# Reading mutations in a nanobody against HRbin19_00986

Target, the bacterial UPF0102 protein HRbin19_00986: MSKFSKRSRSVKKYNSGKTKGKIAEDIACQYLESKGYKIIKRNFRTRYGEIDIIVLSPSNVLCFVEVKSAEKNLSLPEESINQRKISKILKNAEIFISQNKEFSQLEMRFDVITIKDGKISHIENAFSESDL

Starting nanobody: QVQLVESGGGLVQAGGSLRLSCAASRSVLSNYLIGWYRQAPGKQRELVADINRNGNTNYADSVKGRFTIARDNAKNTAYLQMNSLKPEDTAVYYCNALTDGEETELLWGQGTQVTVSS

Structure prediction before any mutation:
């Protein structure tokens, strides 16, 4: 009667989102470039967290993009972004701007890209400071 | 239904060359970003190279200088020229493309095996 096995729990499967996150981020970058975006930075990290992709839109809007790969019968990924996650993303965006003053005059936008069952959805303005 | 088919894989000795092809069943490659990925046994699939509609390319560090991605829009085909192959390049190679339509779809080929013997 083995109710638990560290191997059968497959920490790799539960945390394989990092590897799937890497390929999902590559695919999201392919998508964004195909739509005329310019990739500025990937995996921008501070002690407060990480922003997956930072891009300029064709209209010169600075976009901070969160990538979600929904493999199971889950609802849209924006439902899984809580206020704590939003707060961390906003704080990291402020740090990015402080380190890259050339972008300080640009309009900012916070987007989500989801990849589910081979379909890519780009949700512009998925959240903002008002969602806190 | 649009499909991507990879070909050109096989067994090759280290130092050798192979040219992979990714053919689309319809004219969907002309304006898209096309990528090559690979997956070795027990590893996660990884990006190898991509090429956008303007011909700009990007390569993984492990293949820079050895692999070249190209596209031939008239034939709806993308190519990956692989030179100076190493045993570490052994993997199933997949192409992908994004469709142009009402919603963007990610297409994957079925893969072609590349085996590099030492």
């Amino acid at each position: 009667m083995s109710k638990f096995s560290k191997r059968s729990r497959s920490v790799k499967k539960y945390n394989s989102g990092k590897t799937k996150g890497k390929i999902a981020e590559d695919i999201a970058c392919q998508y964004l470039e195909s739509k005329g975006y310019k990739i500025i930075k990937r995996n921008f990290r501070t002690r407060y967290g990480e922003i997956d992709i930072i891009v300029l839109s064709p209209s010169n809007v600075l976009c901070f993009v969160e990538v979600k790969s929904a493999e199971k019968n889950l609802s849209l990924p924006e439902e899984s972004i809580n206020q704590r996650k939003i707060s961390k993303i906003l704080k990291n965006a402020e740090i990015f701007i402080s380190q890259n003053k050339e972008f300080s005059q640009l309009e900012m936008r916070f987007d989500v890209i989801t990849i589910k069952d081979g379909k890519i959805s780009h949700i512009e303005n998925a959240f903002s400071e008002s969602d806190l | 239904q649009v499909q991507l088919v990879e070909s050109g894989g096989g067994l090759v000795q280290a130092g050798g060359s192979l040219r992979l092809s990714c053919a689309a069943s319809r004219s969907v490659l002309s304006n898209y970003l096309i990528g090559w990925y690979r997956q070795a046994p027990g590893k996660q699939r990884e990006l190898v190279a991509d090429i956008n509609r303007n011909g700009n390319t990007n390569y993984a560090d492990s293949v820079k200088g050895r692999f070249t991605i190209a596209r031939d829009n008239a034939k709806n085909t993308a190519y990956l020229q692989m030179n100076s192959l190493k045993p570490e390049d052994t993997a199933v190679y997949y192409c992908n493309a994004l469709t142009d339509g009402e919603e963007t779809e990610l297409l994957w080929g079925q893969g072609t095996q590349v085996t590099v013997s030492s």

The site combines a helical face of the target, from Thr19 to Lys35, with a loop and strand carrying Gly118, Lys119 and Ile120. The nanobody's framework lies against the helix, while CDR3 reaches both helix and strand. Numbering is sequential along each chain and follows no antibody scheme. All structures and effects on binding are computed rather than measured.

Each design is made from, and compared with, the best so far, called the incumbent. Mutations are always in the binder.

## 1. E105S and L106N

Are E105S and L106N together likely to harm binding? Yes, the predicted harm is large.

In the starting CDR3, Glu105 forms a salt bridge with target Lys119, while Leu106 rests against target Ile27 and Gly118, hydrogen-bonding backbone to backbone with the latter. The variant cannot be placed reliably. Losing either the charge or the hydrophobic contact could be responsible.

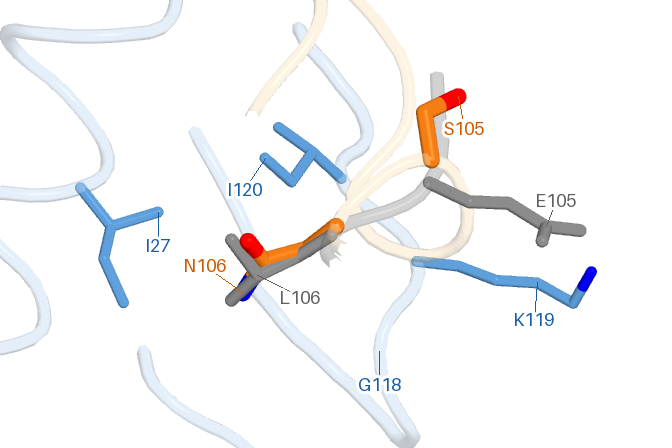
E105S and L106N are laid onto the earlier pose, with old side chains gray, new ones orange, and target Ile27, Gly118, Lys119 and Ile120 blue. The close-ups each come from a single predicted structure, whose polar contacts are dashed; the discussion ignores those that don't recur across predictions.

## 2. I34A and T104S

Do I34A and T104S make a better, worse or equivalent binder? A worse one, by prediction.

Ile34 in CDR1 only grazes target Gln30. Thr104 in CDR3 nestles against target Tyr31 and Ile120 and pairs with the Ile120 backbone. With both side chains trimmed, the binding mode becomes uncertain, perhaps through poorer packing at the interface or within the nanobody.

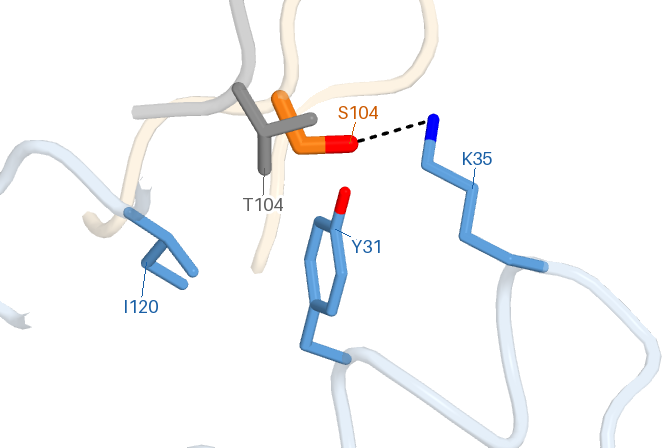
T104S is shown beside target Tyr31, Lys35 and Ile120.

## 3. T104L

Is T104L predicted to improve on the incumbent? No, it is a large step backward.

No dependable arrangement replaces the one that held Thr104 against target Tyr31 and Ile120. Threonine is compact and favors an extended backbone, so it may suit this strand pairing better than the bulkier leucine.

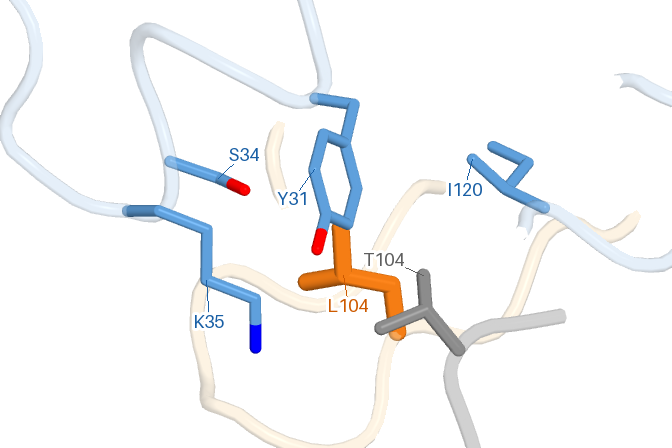
T104L is laid onto the earlier pose near target Tyr31, Ser34, Lys35 and Ile120.

## 4. R53S and E105W

How do R53S and E105W affect recognition of the target? Predicted recognition improves, and this design becomes the incumbent.

Position 53 in CDR2 makes no lasting contact before or after. Trp105 gives up the salt bridge to target Lys119 and instead lies against that lysine and Gly118, a surface that can suit a flat ring. The pose shifts, and binder Asp50 replaces Asn96 in hydrogen-bonding to target Gln30. Neither mutation can be credited alone.

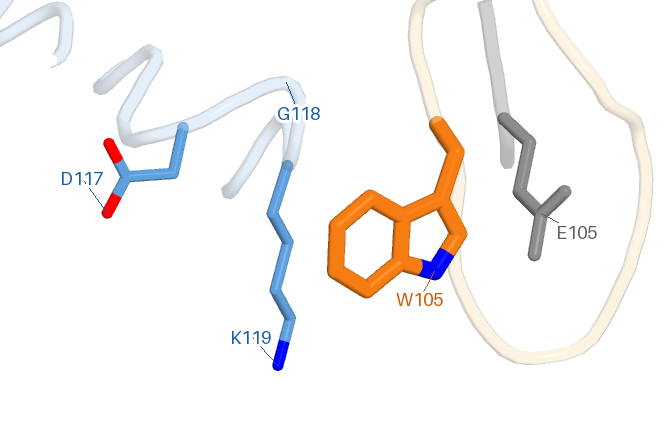
E105W is shown with target Asp117, Gly118 and Lys119.

## 5. L33I and T104M

Should L33I with T104M count as a gain-of-binding variant? No, it is predicted to lose binding heavily.

The incumbent's Leu33, in CDR1, touches target Gln30 and Ser34, and its Thr104 still meets target Tyr31 and Ile120. The variant has no trustworthy placement. A long side chain at 104 is again a suspect, though L33I may contribute.

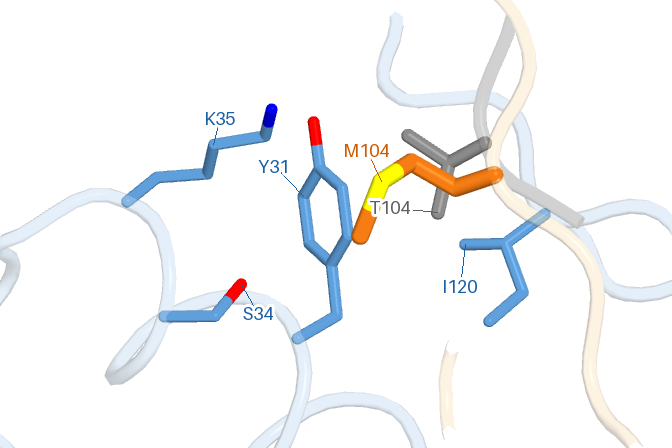
T104M is shown among target Tyr31, Ser34, Lys35 and Ile120.

## 6. E102P and L106I

Are E102P and L106I likely to be harmful to binding? No, they are predicted to be beneficial, and both pass into the new incumbent.

Ile106 keeps leucine's contacts with target Ile27 and Gly118, including the backbone bond, and also reaches target Ile120. Position 102 has no persistent contact either way, although proline might stiffen CDR3. Either mutation could account for the gain.

Elsewhere, binder Leu47 gains a backbone hydrogen bond to target Asp26 and contact with target Gln30. Binder Asn96 takes back the Gln30 bond from Asp50, and binder Asp100 loses a salt bridge to target Lys35.

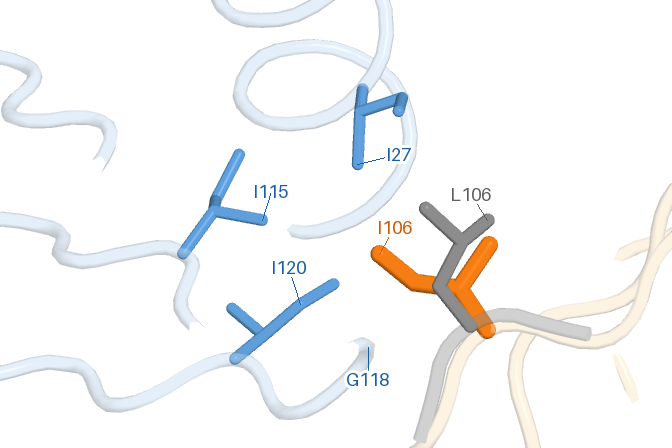
L106I is shown with target Ile27, Ile115, Gly118 and Ile120.

## 7. L33M and N96L

Is the binder with L33M and N96L better, worse or equivalent? It is predicted to be about equivalent, so the incumbent stays.

Met33 touches target Gln30 and Ser34 as leucine did. In CDR3, Leu96 trades a hydrogen bond to target Gln30 for hydrophobic contact with target Ile27. Binder Asp50 picks up the Gln30 bond while binder Leu47 loses its recent gains, so the changes may cancel.

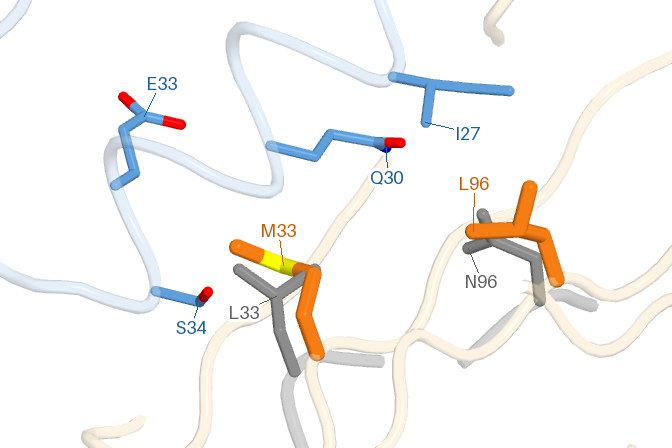
L33M and N96L are shown with target Ile27, Gln30, Glu33 and Ser34.

## 8. D100E and W105D

Is the design with D100E and W105D expected to be an improvement? No, it is a large predicted step backward.

In CDR3, Asp100 brushes target Lys35, whereas Glu100 finds no stable partner. Asp105 replaces the ring's packing with a salt bridge to target Lys119, and binder Glu103 loses its own bridge to that lysine. The acids may compete, but this pair cannot show which mutation does the damage.

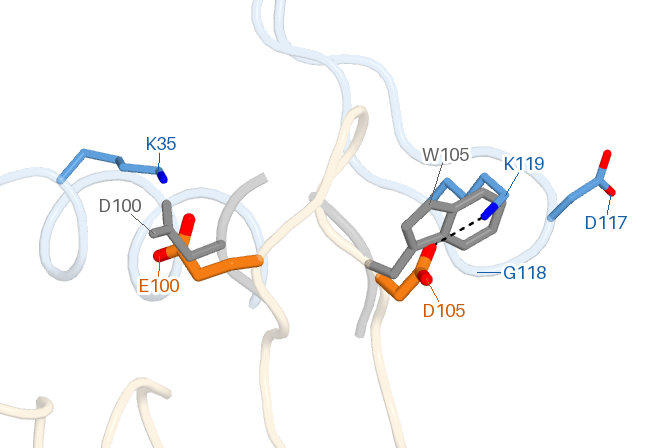
D100E and W105D are shown with target Lys35, Asp117, Gly118 and Lys119.

## 9. L33P and I106L

What do L33P and I106L do to recognition? Modelled recognition looks essentially the same, and neither is kept.

Pro33 still meets target Gln30 and Ser34. Leu106 holds target Ile27 and Gly118 but no longer reaches Ile120, and binder Tyr37 lets go of target Gln30. Unless proline compensates, isoleucine's extra reach seems to matter little.

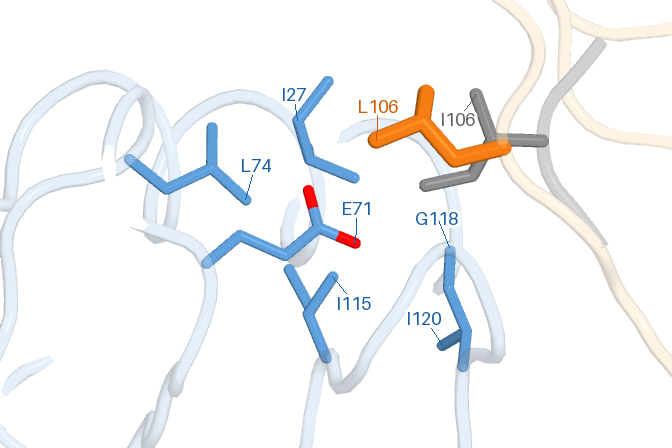
I106L is shown with target residues including Ile27, Gly118 and Ile120.

## 10. L33S

Should L33S be considered a gain-of-binding mutation? Yes, it gains predicted binding and joins the incumbent.

Where leucine leaned on target Gln30 and Ser34, serine hydrogen-bonds to Gln30. A small hydroxyl plausibly suits this polar patch. Its neighbors adjust too: binder Tyr37 moves its packing from target Gln30 to Ile27, and binder Asp50 replaces Leu47 against Gln30.

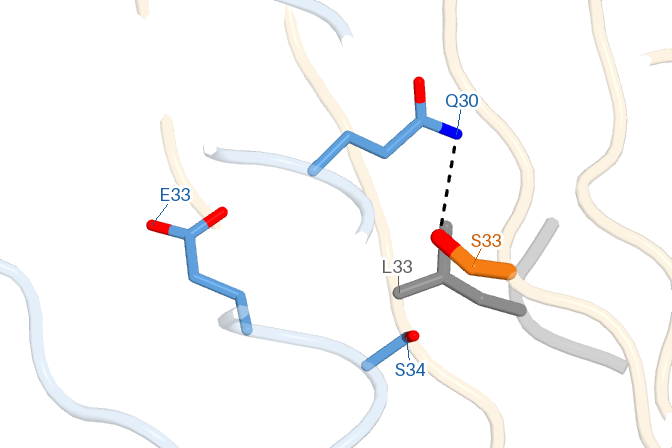
L33S is shown beside target Gln30, Glu33 and Ser34.

## 11. D50Y and N58I

Are D50Y and N58I likely to hurt binding? No, the pair is predicted to be roughly neutral, and the incumbent stands.

In CDR2, Tyr50 removes a negative charge near target Glu33, hydrogen-bonds to it, and lies against target Cys29, Gln30 and Glu33. Ile58 still touches Glu33 but loses asparagine's hydrogen bond to it. That loss may offset the relief of charge repulsion.

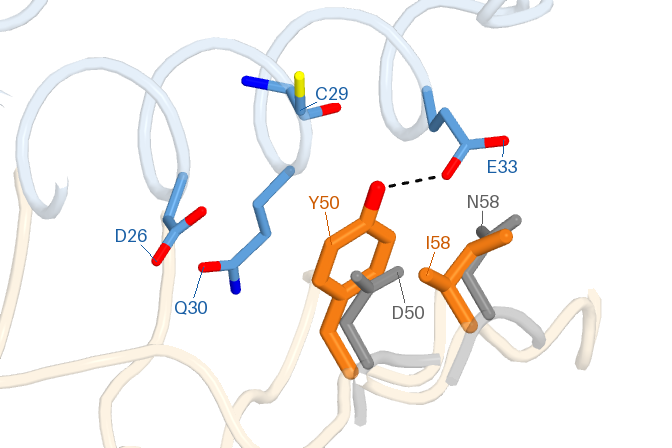
D50Y and N58I are shown with target Asp26, Cys29, Gln30 and Glu33.

## 12. T104L

On the present incumbent, does T104L give a better, worse or equivalent binder? The prediction is a worse binder.

This time Leu104 keeps threonine's contacts with target Tyr31 and Ile120, including the backbone pairing, so the contacts do not explain the loss. Leucine has now fallen short in two backgrounds, which suggests a preference for threonine's shape.

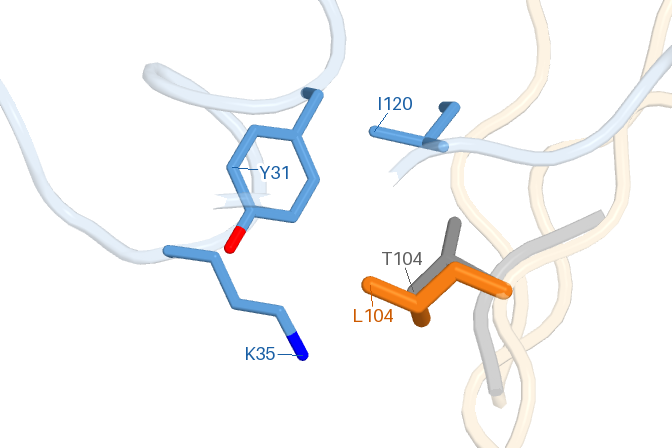
T104L is shown beside target Tyr31, Lys35 and Ile120.

## 13. L98Y and E103W

Are L98Y and E103W predicted to improve on the incumbent? No, they set it far back.

In CDR3, Leu98 sits among target Gln30, Tyr31 and Ile120, and Glu103 forms a salt bridge with target Lys119. No convincing complex emerges for the variant. Tyrosine may crowd the junction of helix and strand, and tryptophan cannot supply the charge.

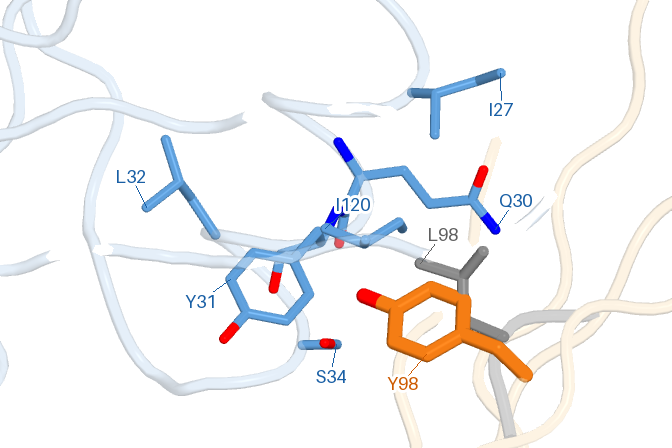
L98Y is laid onto the earlier pose near target residues including Gln30, Tyr31 and Ile120.

## 14. T104K and I106R

How does recognition respond to T104K and I106R? It is predicted to suffer severely.

Thr104 and Ile106 cover the largely hydrophobic surface of target Ile27, Tyr31 and Ile120. With long, charged replacements, the nanobody's position is unresolved. Burying those charges would probably be costly.

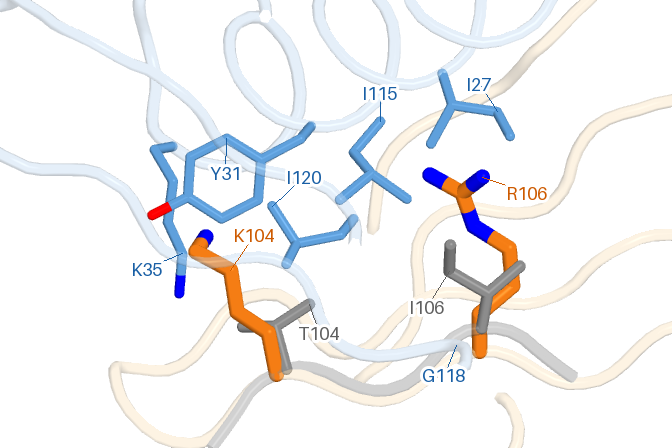
T104K and I106R are laid onto the earlier pose near target residues including Ile27, Tyr31, Gly118 and Ile120.

## 15. L98N and E103D

Does L98N with E103D qualify as a gain-of-binding variant? No, computed binding falls sharply.

The new contacts cannot be read with confidence. Asn98 puts a polar amide where leucine met target Tyr31 and Ile120, and Asp103 keeps its charge but has less reach toward target Lys119. Either could matter.

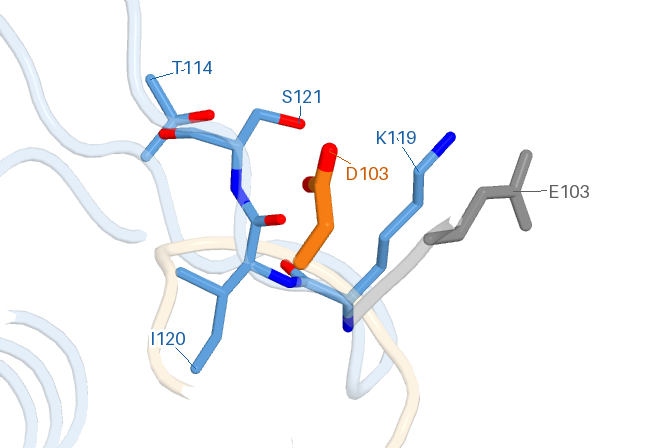
E103D is laid onto the earlier pose near target Thr114, Lys119, Ile120 and Ser121.

## 16. L98N

Is L98N alone likely to harm binding? Yes, it is predicted to be very harmful.

Replacing the leucine that touches target Gln30, Tyr31 and Ile120 is enough to leave the model without a settled complex. Asparagine is not much smaller, so lost hydrophobicity is the likely cause. The effect of E103D alone remains unknown.

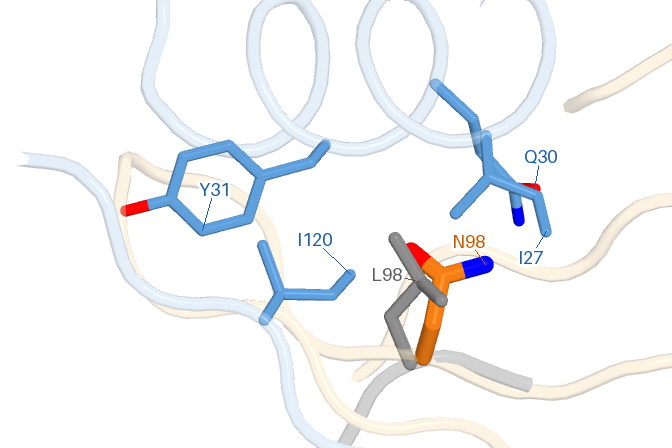
L98N is laid onto the earlier pose among target Ile27, Gln30, Tyr31 and Ile120.

## 17. I106R

Does I106R alone make a better, worse or equivalent binder? A far worse one is predicted.

Ile106 fits against target Ile27, Gly118 and Ile120, whereas the arginine variant finds no reliable fit, even with Thr104 intact. This patch appears to need an aliphatic side chain, consistent with the poor showing of the design containing L106N.

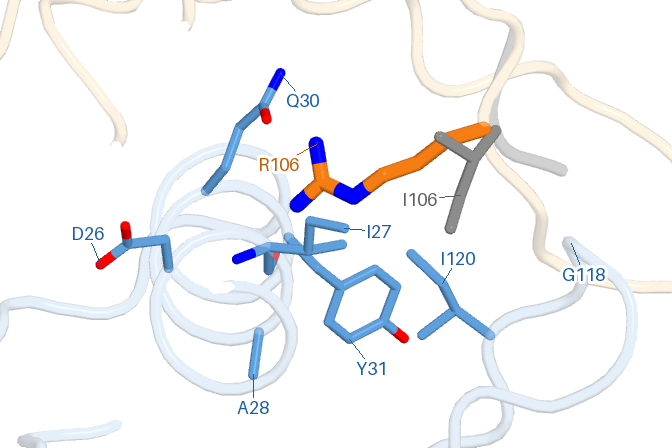
I106R is laid onto the earlier pose near target residues including Ile27, Gly118 and Ile120.

## 18. W105D

Is W105D alone predicted to be an improvement? No, it is roughly equal, and Trp105 stays.

Asp105 exchanges ring contact with target Gly118 and Lys119 for a salt bridge to that lysine. Binder Glu103 loses its packing there but keeps its bridge. The large loss in design 8 may therefore reflect D100E or the combination, although that design also lacked Ser33.

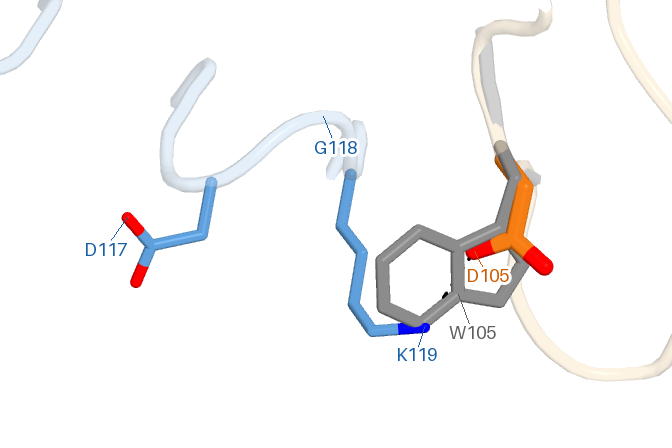
W105D is shown with target Asp117, Gly118 and Lys119.

## What this target wants

The best design overall is design 10, carrying L33S, R53S, E102P, E105W and L106I. It is predicted to bind far better than the start, and its interface is modelled with confidence.

Final sequence: QVQLVESGGGLVQAGGSLRLSCAASRSVLSNYSIGWYRQAPGKQRELVADINSNGNTNYADSVKGRFTIARDNAKNTAYLQMNSLKPEDTAVYYCNALTDGPETWILWGQGTQVTVSS

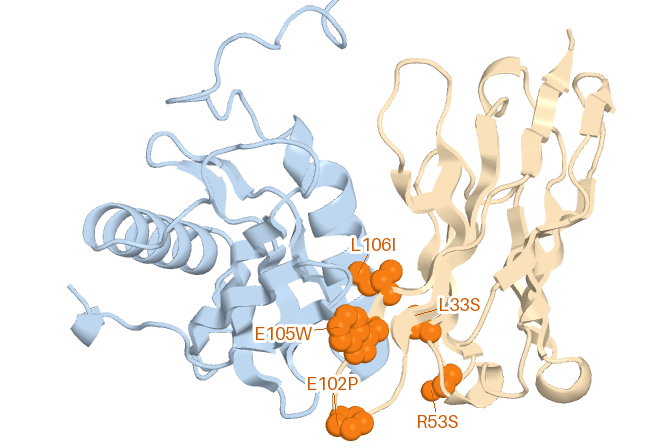
The final complex shows the target in pale blue, the binder in pale orange, and side chains that differ from the start as orange spheres.

The predictions favor a CDR3 that covers target Ile27, Tyr31 and Ile120 and pairs with the backbone of target Gly118 and Ile120. That means leucine at binder position 98, threonine at 104, and isoleucine or leucine at 106. Beside target Lys119, binder Glu103 supplies a salt bridge, though it is never mutated alone, and position 105 accepts either an aromatic ring or an acid.

Along the helix, the predictions favor serine at binder position 33, which joins binder Tyr37 and Asn96 in hydrogen-bonding to target Gln30. Binder positions 50, 58 and 96 appear more tolerant, on the evidence of paired mutations.

The changes to avoid, by these predictions, are polar or charged replacements at 98 and 106, longer side chains at 104, and D100E combined with W105D.